A helical minibinder against a zinc-ribbon OB-fold protein

The surface covered by this minibinder is a stretch of β-strands and neighbouring loops on a Zn-ribbon domain-containing OB-fold protein from Pseudomonadota. It mixes aromatic and aliphatic side chains with small polar residues and arginine. Every structure and outcome described here comes from computation, and none has been measured.

The target sequence is: MSTENKASAPNWNPEIQPFHAAAQKGQLLLGYCLDCAEHHFFPRSKCPFCHSLNTEWRPSVGRGSVYSFSIQRRVPQPYVIAYVTLDEGPTMMTHIVGTERLEDVHIGQAVEVSFRPDPDGIHTPVFQPRRAAS

The starting binder, 83 residues long, is: SDEEYIEYADELFEEYKKGELTDEELILQLLAIAEESQSEEVFKEVIKLLKEVKKENPDVIKEYKYQAYDPYLEELLKEVLNN

Structure prediction before any mutation:
Amino acid sequence: MSTENKASAPNWNPEIQPFHAAAQKGQLLLGYCLDCAEHHFFPRSKCPFCHSLNTEWRPSVGRGSVYSFSIQRRVPQPYVIAYVTLDEGPTMMTHIVGTERLEDVHIGQAVEVSFRPDPDGIHTPVFQPRRAAS
Amino acid sequence: SDEEYIEYADELFEEYKKGELTDEELILQLLAIAEESQSEEVFKEVIKLLKEVKKENPDVIKEYKYQAYDPYLEELLKEVLNN
């Protein structure tokens, strides 16, 4: 079972294109609703909380903590799938990478974003342990 | 293939029923399978299994912190989780 992901929705969605373009440059963009003053991870033309159309893209500092995780062991290269809660508030699905042992991942662990190119050339945000937390 | 993803999802659900996975571990892995597949048929199977989890443990799915990238999967997921 492949862990490769196409982190993209259909490419004709204008709000998705900036996310992917920023990812190519190593930036994580979040949606932001100007009416709610809330960040959201998968930006849409409508705020998921109040349904306003008054939204924009904002950069994330790329830091967060592990909300939940599971270790996938039934593949040639075992990996950690996780939900990470970003400092800005949203929780996103991602992979935890850069640990010496998969068992070292824990709930509440401080993590930071990095980007992994996939075979299609799209850069996928993944998260790794943040040294400053230790 | 869709068939391989569905088989794996069903195997994970069997492990969950035996107590080998927590509710949160199962939910996370099922959603990951659905997203990797990019297949409506796999979405439907994953959603079916998530409905069984809700029936077994209604309280485990009372806070909505899960999001999907695929808009169709997200719509299906919200119907299951929000009642």

In the starting model, the binder's first helix presents Y8 to target Q72 and R74, while E11 and E15 form salt bridges with R74. Its second helix lies across the strands, with L28 among target S68, F69, I81, A82 and Y83, and L31 against M93. A binder loop places Y69 beside target F41 and F42. Each trial alters the template, meaning the best design so far. Changes always refer to binder residues.

The first trial, A32W+Q67L, is predicted to be harmful. In the template, A32 of the second helix rests against target I81, and the backbone of loop residue Q67 hydrogen-bonds to target Y83. The variant has no reliable bound arrangement. Tryptophan may be too bulky for the space beside I81, but the two changes cannot be judged separately.

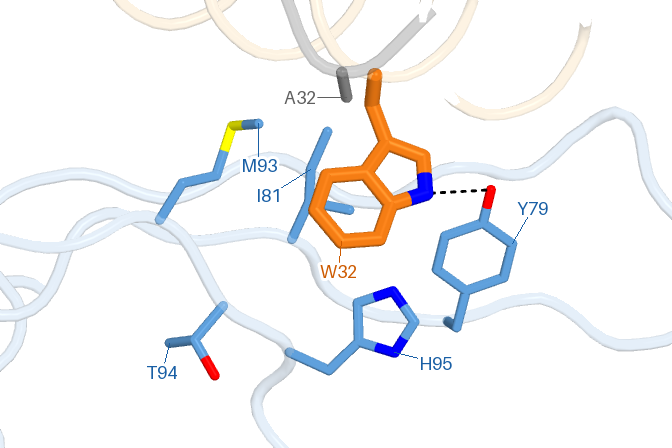
A32W near target Y79, I81, M93 and H95, with the old side chain in gray, the new one in orange and target residues in blue. Each close-up shows one of several predicted models, with close polar atoms joined by dashes; the text counts only contacts that most of the models share.

Q29E+A68I ranks worse. Q29, in the second helix, hydrogen-bonds to target S70, while loop residue A68 only grazes target R44. With both replaced, the binder cannot be placed with confidence. Glutamate lacks the amide's hydrogen-bond donor and isoleucine brings a branched side chain into the loop, so either could be responsible.

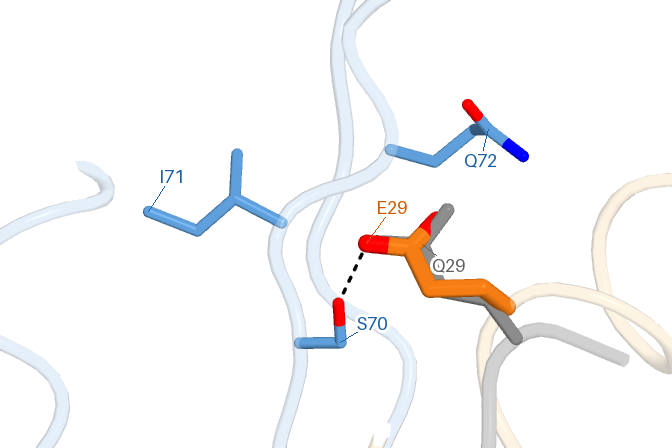
Q29E beside target S70, I71 and Q72.

Q67A is predicted to boost binding, and it becomes the template. Position 67 gives up its backbone hydrogen bond to target Y83, instead nestling against that ring and forming a backbone-to-backbone bond with M93. The binder shifts: E63 and Y64 now engage Y83, Y66 moves from Y83 to target P48, and Y69 loses a hydrogen bond to the M93 backbone. A small side chain probably lets the loop settle closer to the strands.

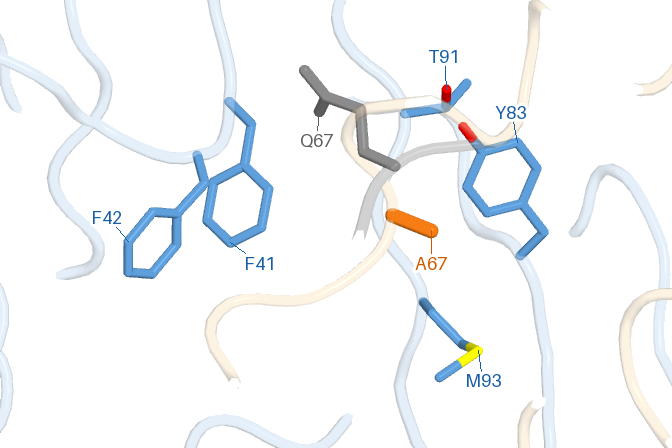
Q67A among target F41, F42, Y83 and M93.

E25T+A32W is far inferior by the score. E25, in the second helix, has only a glancing contact with target F69 and S70, and A32 still leans on I81. No dependable pose emerges for the variant. Tryptophan at 32 has now appeared in two losing pairs, which casts suspicion on its bulk, although threonine is also a poor helix former.

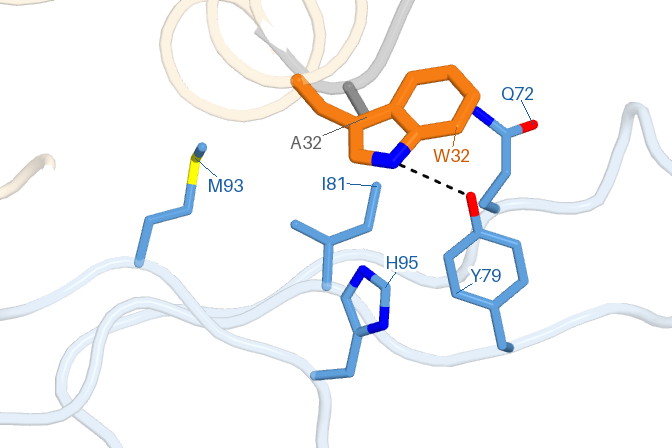
A32W facing target Q72, Y79, I81, M93 and H95.

I33S+Y66G is predicted to be helpful, and both changes are kept. In the second helix, I33 brushes target Q72, whereas serine makes no lasting contact. In the loop, Y66 leaves target P48 and the glycine lies lightly against F41 and F42. As the pose shifts, Y69 gains hydrogen bonds to target R44 and the M93 backbone, while A67 loses its bond to M93 and L28 leaves I81. Glycine may free the loop to seat Y69 better, though its share of the gain is unknown.

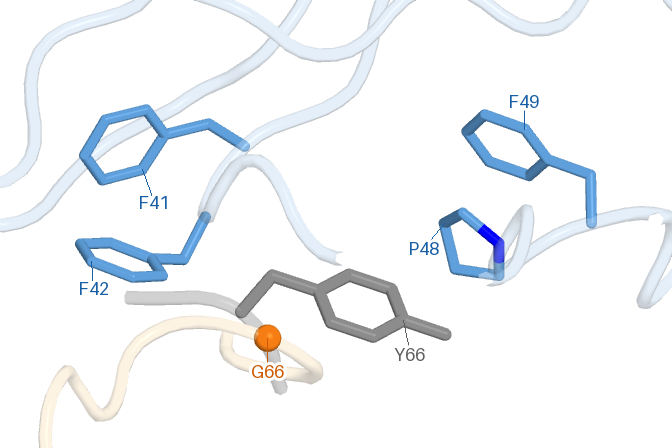
Y66G near target F41, F42, P48 and F49.

A32E+K78E ranks far better and becomes the template. Where alanine meets only target I81, E32 keeps that contact, lies along H95 and hydrogen-bonds to both Y79 and H95. Glutamate suits such a site because its methylenes can cover a nonpolar surface while its carboxylate reaches polar partners beyond. Position 78, in the fifth helix, stays clear of the target with either residue. E32 is therefore the likelier source of the gain, but an effect of K78E on charge or folding cannot be excluded.

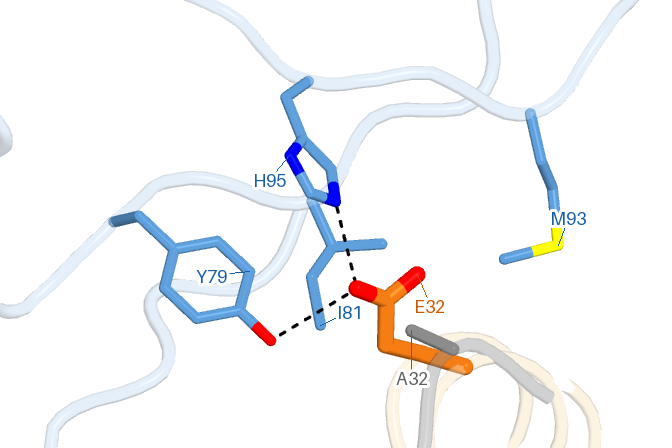
A32E with target Y79, I81, M93 and H95.

L28T+Y69W is predicted to diminish binding greatly. L28 spans target S68, F69, S70 and M93; threonine hydrogen-bonds to S68 and reaches I81 and Y83, but leaves F69 and M93. Tryptophan at 69 retains F41 and the M93 contacts, trading F42 for F19 and P125. Meanwhile, L31 parts from target M93 and E32 from H95. The new contacts apparently fail to repay this disturbance of the second helix.

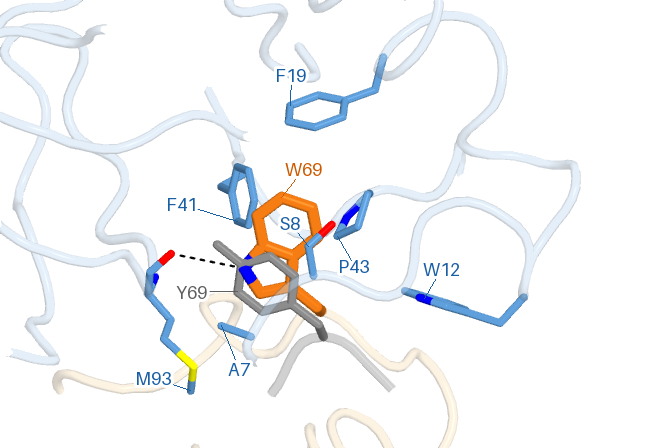
Y69W among target W12, F19, F41, P43 and M93.

L31I+D70S is predicted to be harmless, ranking about level with the template, which is retained. Isoleucine touches target M93 just as leucine does. Loop residue D70 skims target W12 and R44, serine skims only R44, and A67 loses its contact with M93. Position 31 seems to accept a similar aliphatic group, and the charge at 70 appears dispensable in this pairing.

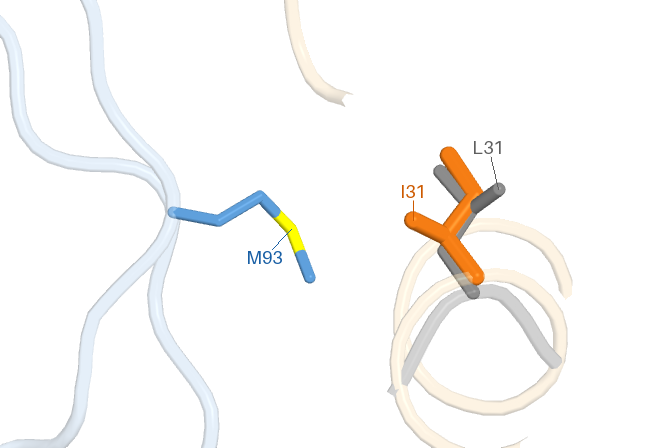
L31I against target M93.

A68G is inferior by the score. Alanine makes only faint contact with target R44, whereas glycine forms a backbone hydrogen bond to it, so the contacts do not explain the result. One possibility is that another glycine, close to G66, leaves the loop too flexible.

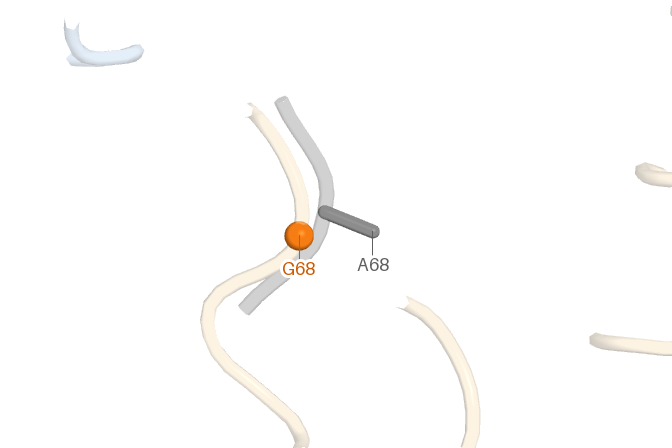
A68G, with no target residue close enough to be drawn.

E11D+L28I is predicted to be very harmful. Aspartate is a methylene shorter than glutamate, and the first helix's salt bridge from position 11 to target R74 dwindles to a marginal contact. Isoleucine at 28 exchanges target M93 for I81 and Y83. The binder shifts, L31 also leaves M93, and Q29 loses hydrogen bonds to target Q72 and the I71 backbone. Both changes look conservative, yet reach and branching may matter as much as chemical class.

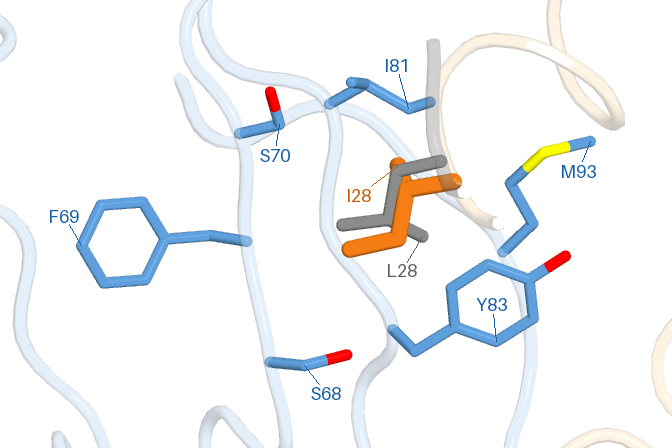
L28I over target S68, F69, S70, I81, Y83 and M93.

Y8F+Q29D ranks far worse. In the template, Y8 hydrogen-bonds to target Q72, and Q29 bonds to S70, Q72 and the I71 backbone. The variant yields no trustworthy complex. Phenylalanine lacks the hydroxyl, and aspartate is shorter than glutamine and cannot donate from its side chain, so together they probably dismantle this polar network.

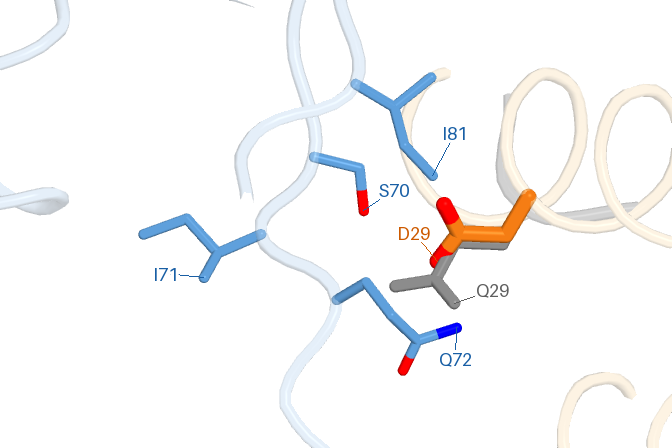
Q29D near target S70, I71, Q72 and I81, with the variant laid onto the template's pose.

L31Y+A68E is predicted to diminish binding sharply. The template has L31 against target M93 and A68 at the edge of R44, but the variant's placement is too uncertain to assign contacts. A ring at 31 may crowd the methionine, and glutamate may be too large for the loop despite the nearby positive charge.

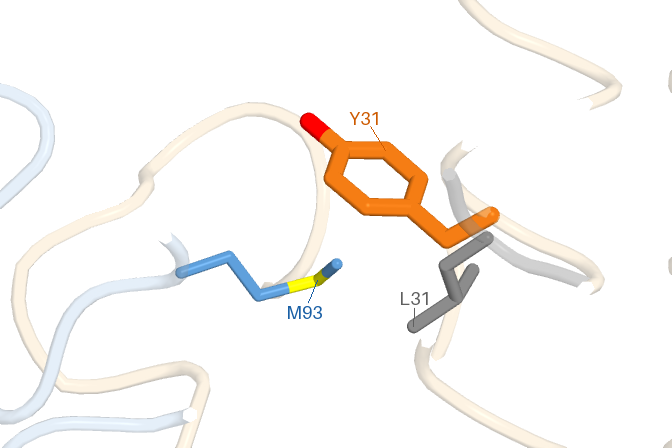
L31Y beside target M93, with the variant superimposed on the template's pose.

By the score, E32V+Y69V is far inferior. Valine at 32 keeps target I81 but cannot hydrogen-bond to Y79 or H95. Valine at 69 touches target F42 and bonds through its backbone to R44, but loses F41 and M93, including the hydrogen bond to the M93 backbone. Both sites appear to need more length and a polar tip.

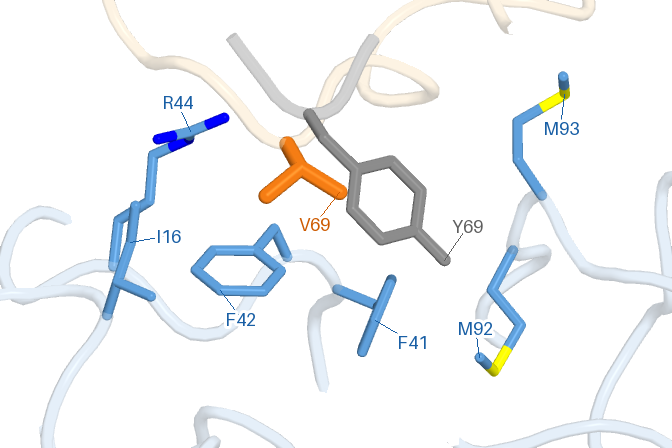
Y69V near target F41, F42, R44 and M93.

A68L ranks far worse. Leucine extends beyond target R44 toward F42, Y83 and M93 without fitting snugly against any of them. Elsewhere, L28 moves from target M93 to Y83, Q29 loses its bond to Q72, and E32 no longer lies along H95. The added bulk probably nudges the second helix out of place. Since glycine also loses, alanine seems to balance small size with backbone restraint.

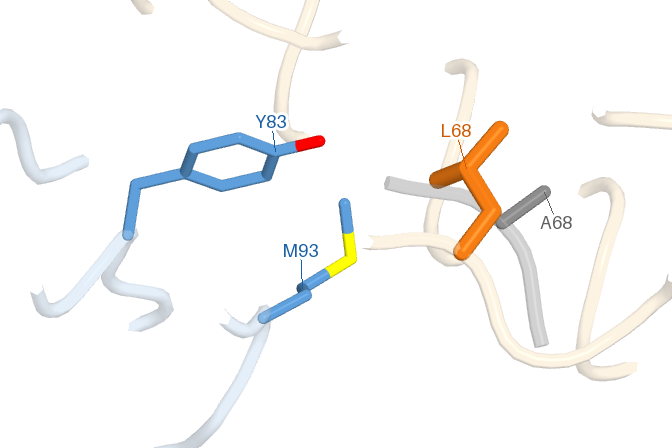
A68L beside target Y83 and M93.

E24W is predicted to be harmful. E24, in the second helix, rests against target S68; tryptophan keeps that contact and adds I107. The contacts alone offer no reason for the decline, though a large, partly exposed ring may suit this position less well than a charged group.

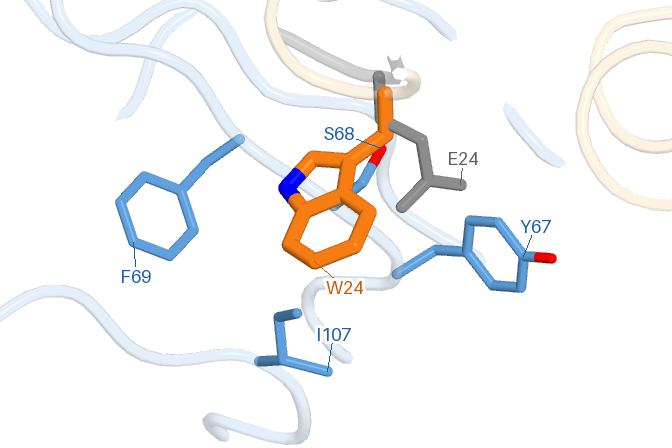
E24W near target Y67, S68, F69 and I107.

E24D+L28A is predicted to be strongly harmful. Both changes shorten side chains over target S68, and the model no longer settles on a convincing pose. Alanine is unlikely to fill the space leucine occupies between target F69 and M93, although the aspartate may also contribute.

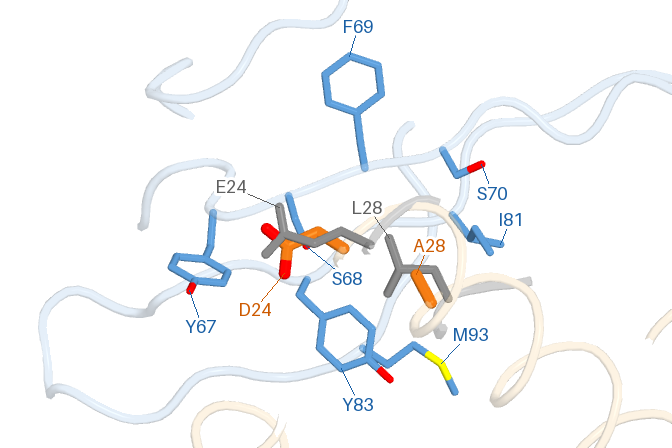
L28A and E24D over target Y67, S68, F69, S70, Y83 and M93.

P71F ranks far worse. Proline, in the fifth helix, sits against target W12, whereas phenylalanine turns to F42. The binder shifts and gains hydrogen bonds from E36, Y64 and G66, but A67 and Y69 both lose hold of target M93. Proline's rigid ring may position the preceding loop, a role the new bonds do not appear to replace.

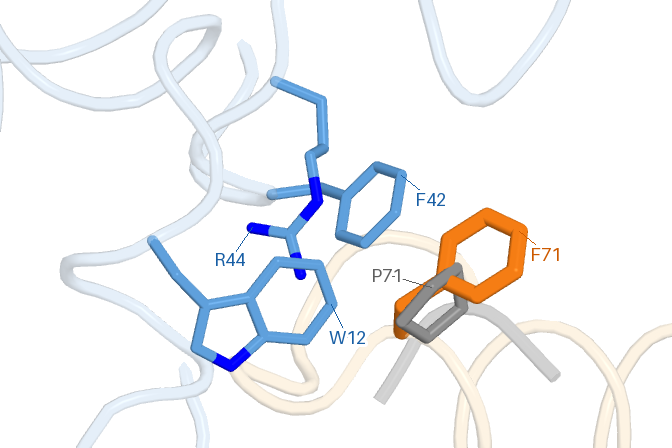
P71F among target W12, F42 and R44.

E32R+Y69M is predicted to diminish binding severely, and no credible pose results. Arginine puts a long, positive donor where glutamate accepts hydrogen bonds from target Y79 and H95. Methionine lacks both the ring that meets target F41 and F42 and the hydroxyl available to the M93 backbone. Either could account for the loss.

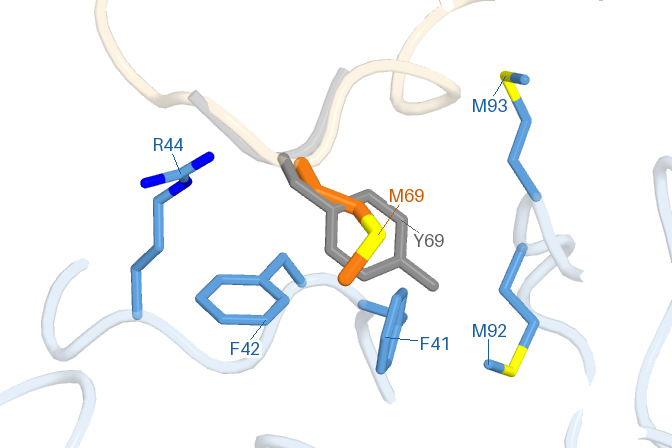
Y69M near target F41, F42, R44 and M93, with the variant laid onto the template's pose.

The best design carries A32E+I33S+Y66G+Q67A+K78E. It ranks far better than the start, and its interface is predicted with confidence.

Its sequence is: SDEEYIEYADELFEEYKKGELTDEELILQLLESAEESQSEEVFKEVIKLLKEVKKENPDVIKEYKGAAYDPYLEELLEEVLNN

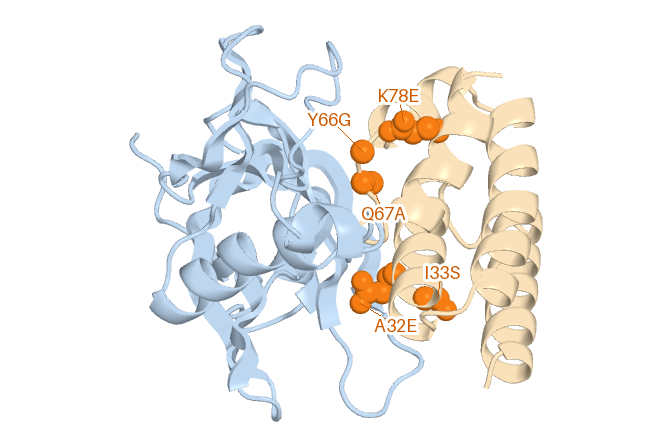
The final complex, with the target in pale blue, the binder in pale orange and side chains that differ from the start as orange spheres.

The predictions favor a binder that gathers nonpolar groups around target M93 and secures them with well-placed polar contacts. On the second helix, this means leucine at 28, leucine or isoleucine at 31, glutamine at 29 for target S70, I71 and Q72, and glutamate at 32 for Y79 and H95. Y8, E11 and E15 attend to target Q72 and R74, while E63 and Y64 meet Y83. The loop does best with small residues, G66, A67 and A68, followed by tyrosine at 69 against target F41, F42 and M93, and proline at 71 against W12.

The clearest things to avoid, each tested alone, are glycine or leucine at 68, phenylalanine at 71 and tryptophan at 24. Paired changes also argue, less conclusively, against shortened or β-branched residues at 28, acids at 29, tyrosine at 31, tryptophan, valine or arginine at 32, and replacing Y69. In these models, an added contact seldom pays when it displaces those around target M93 and H95.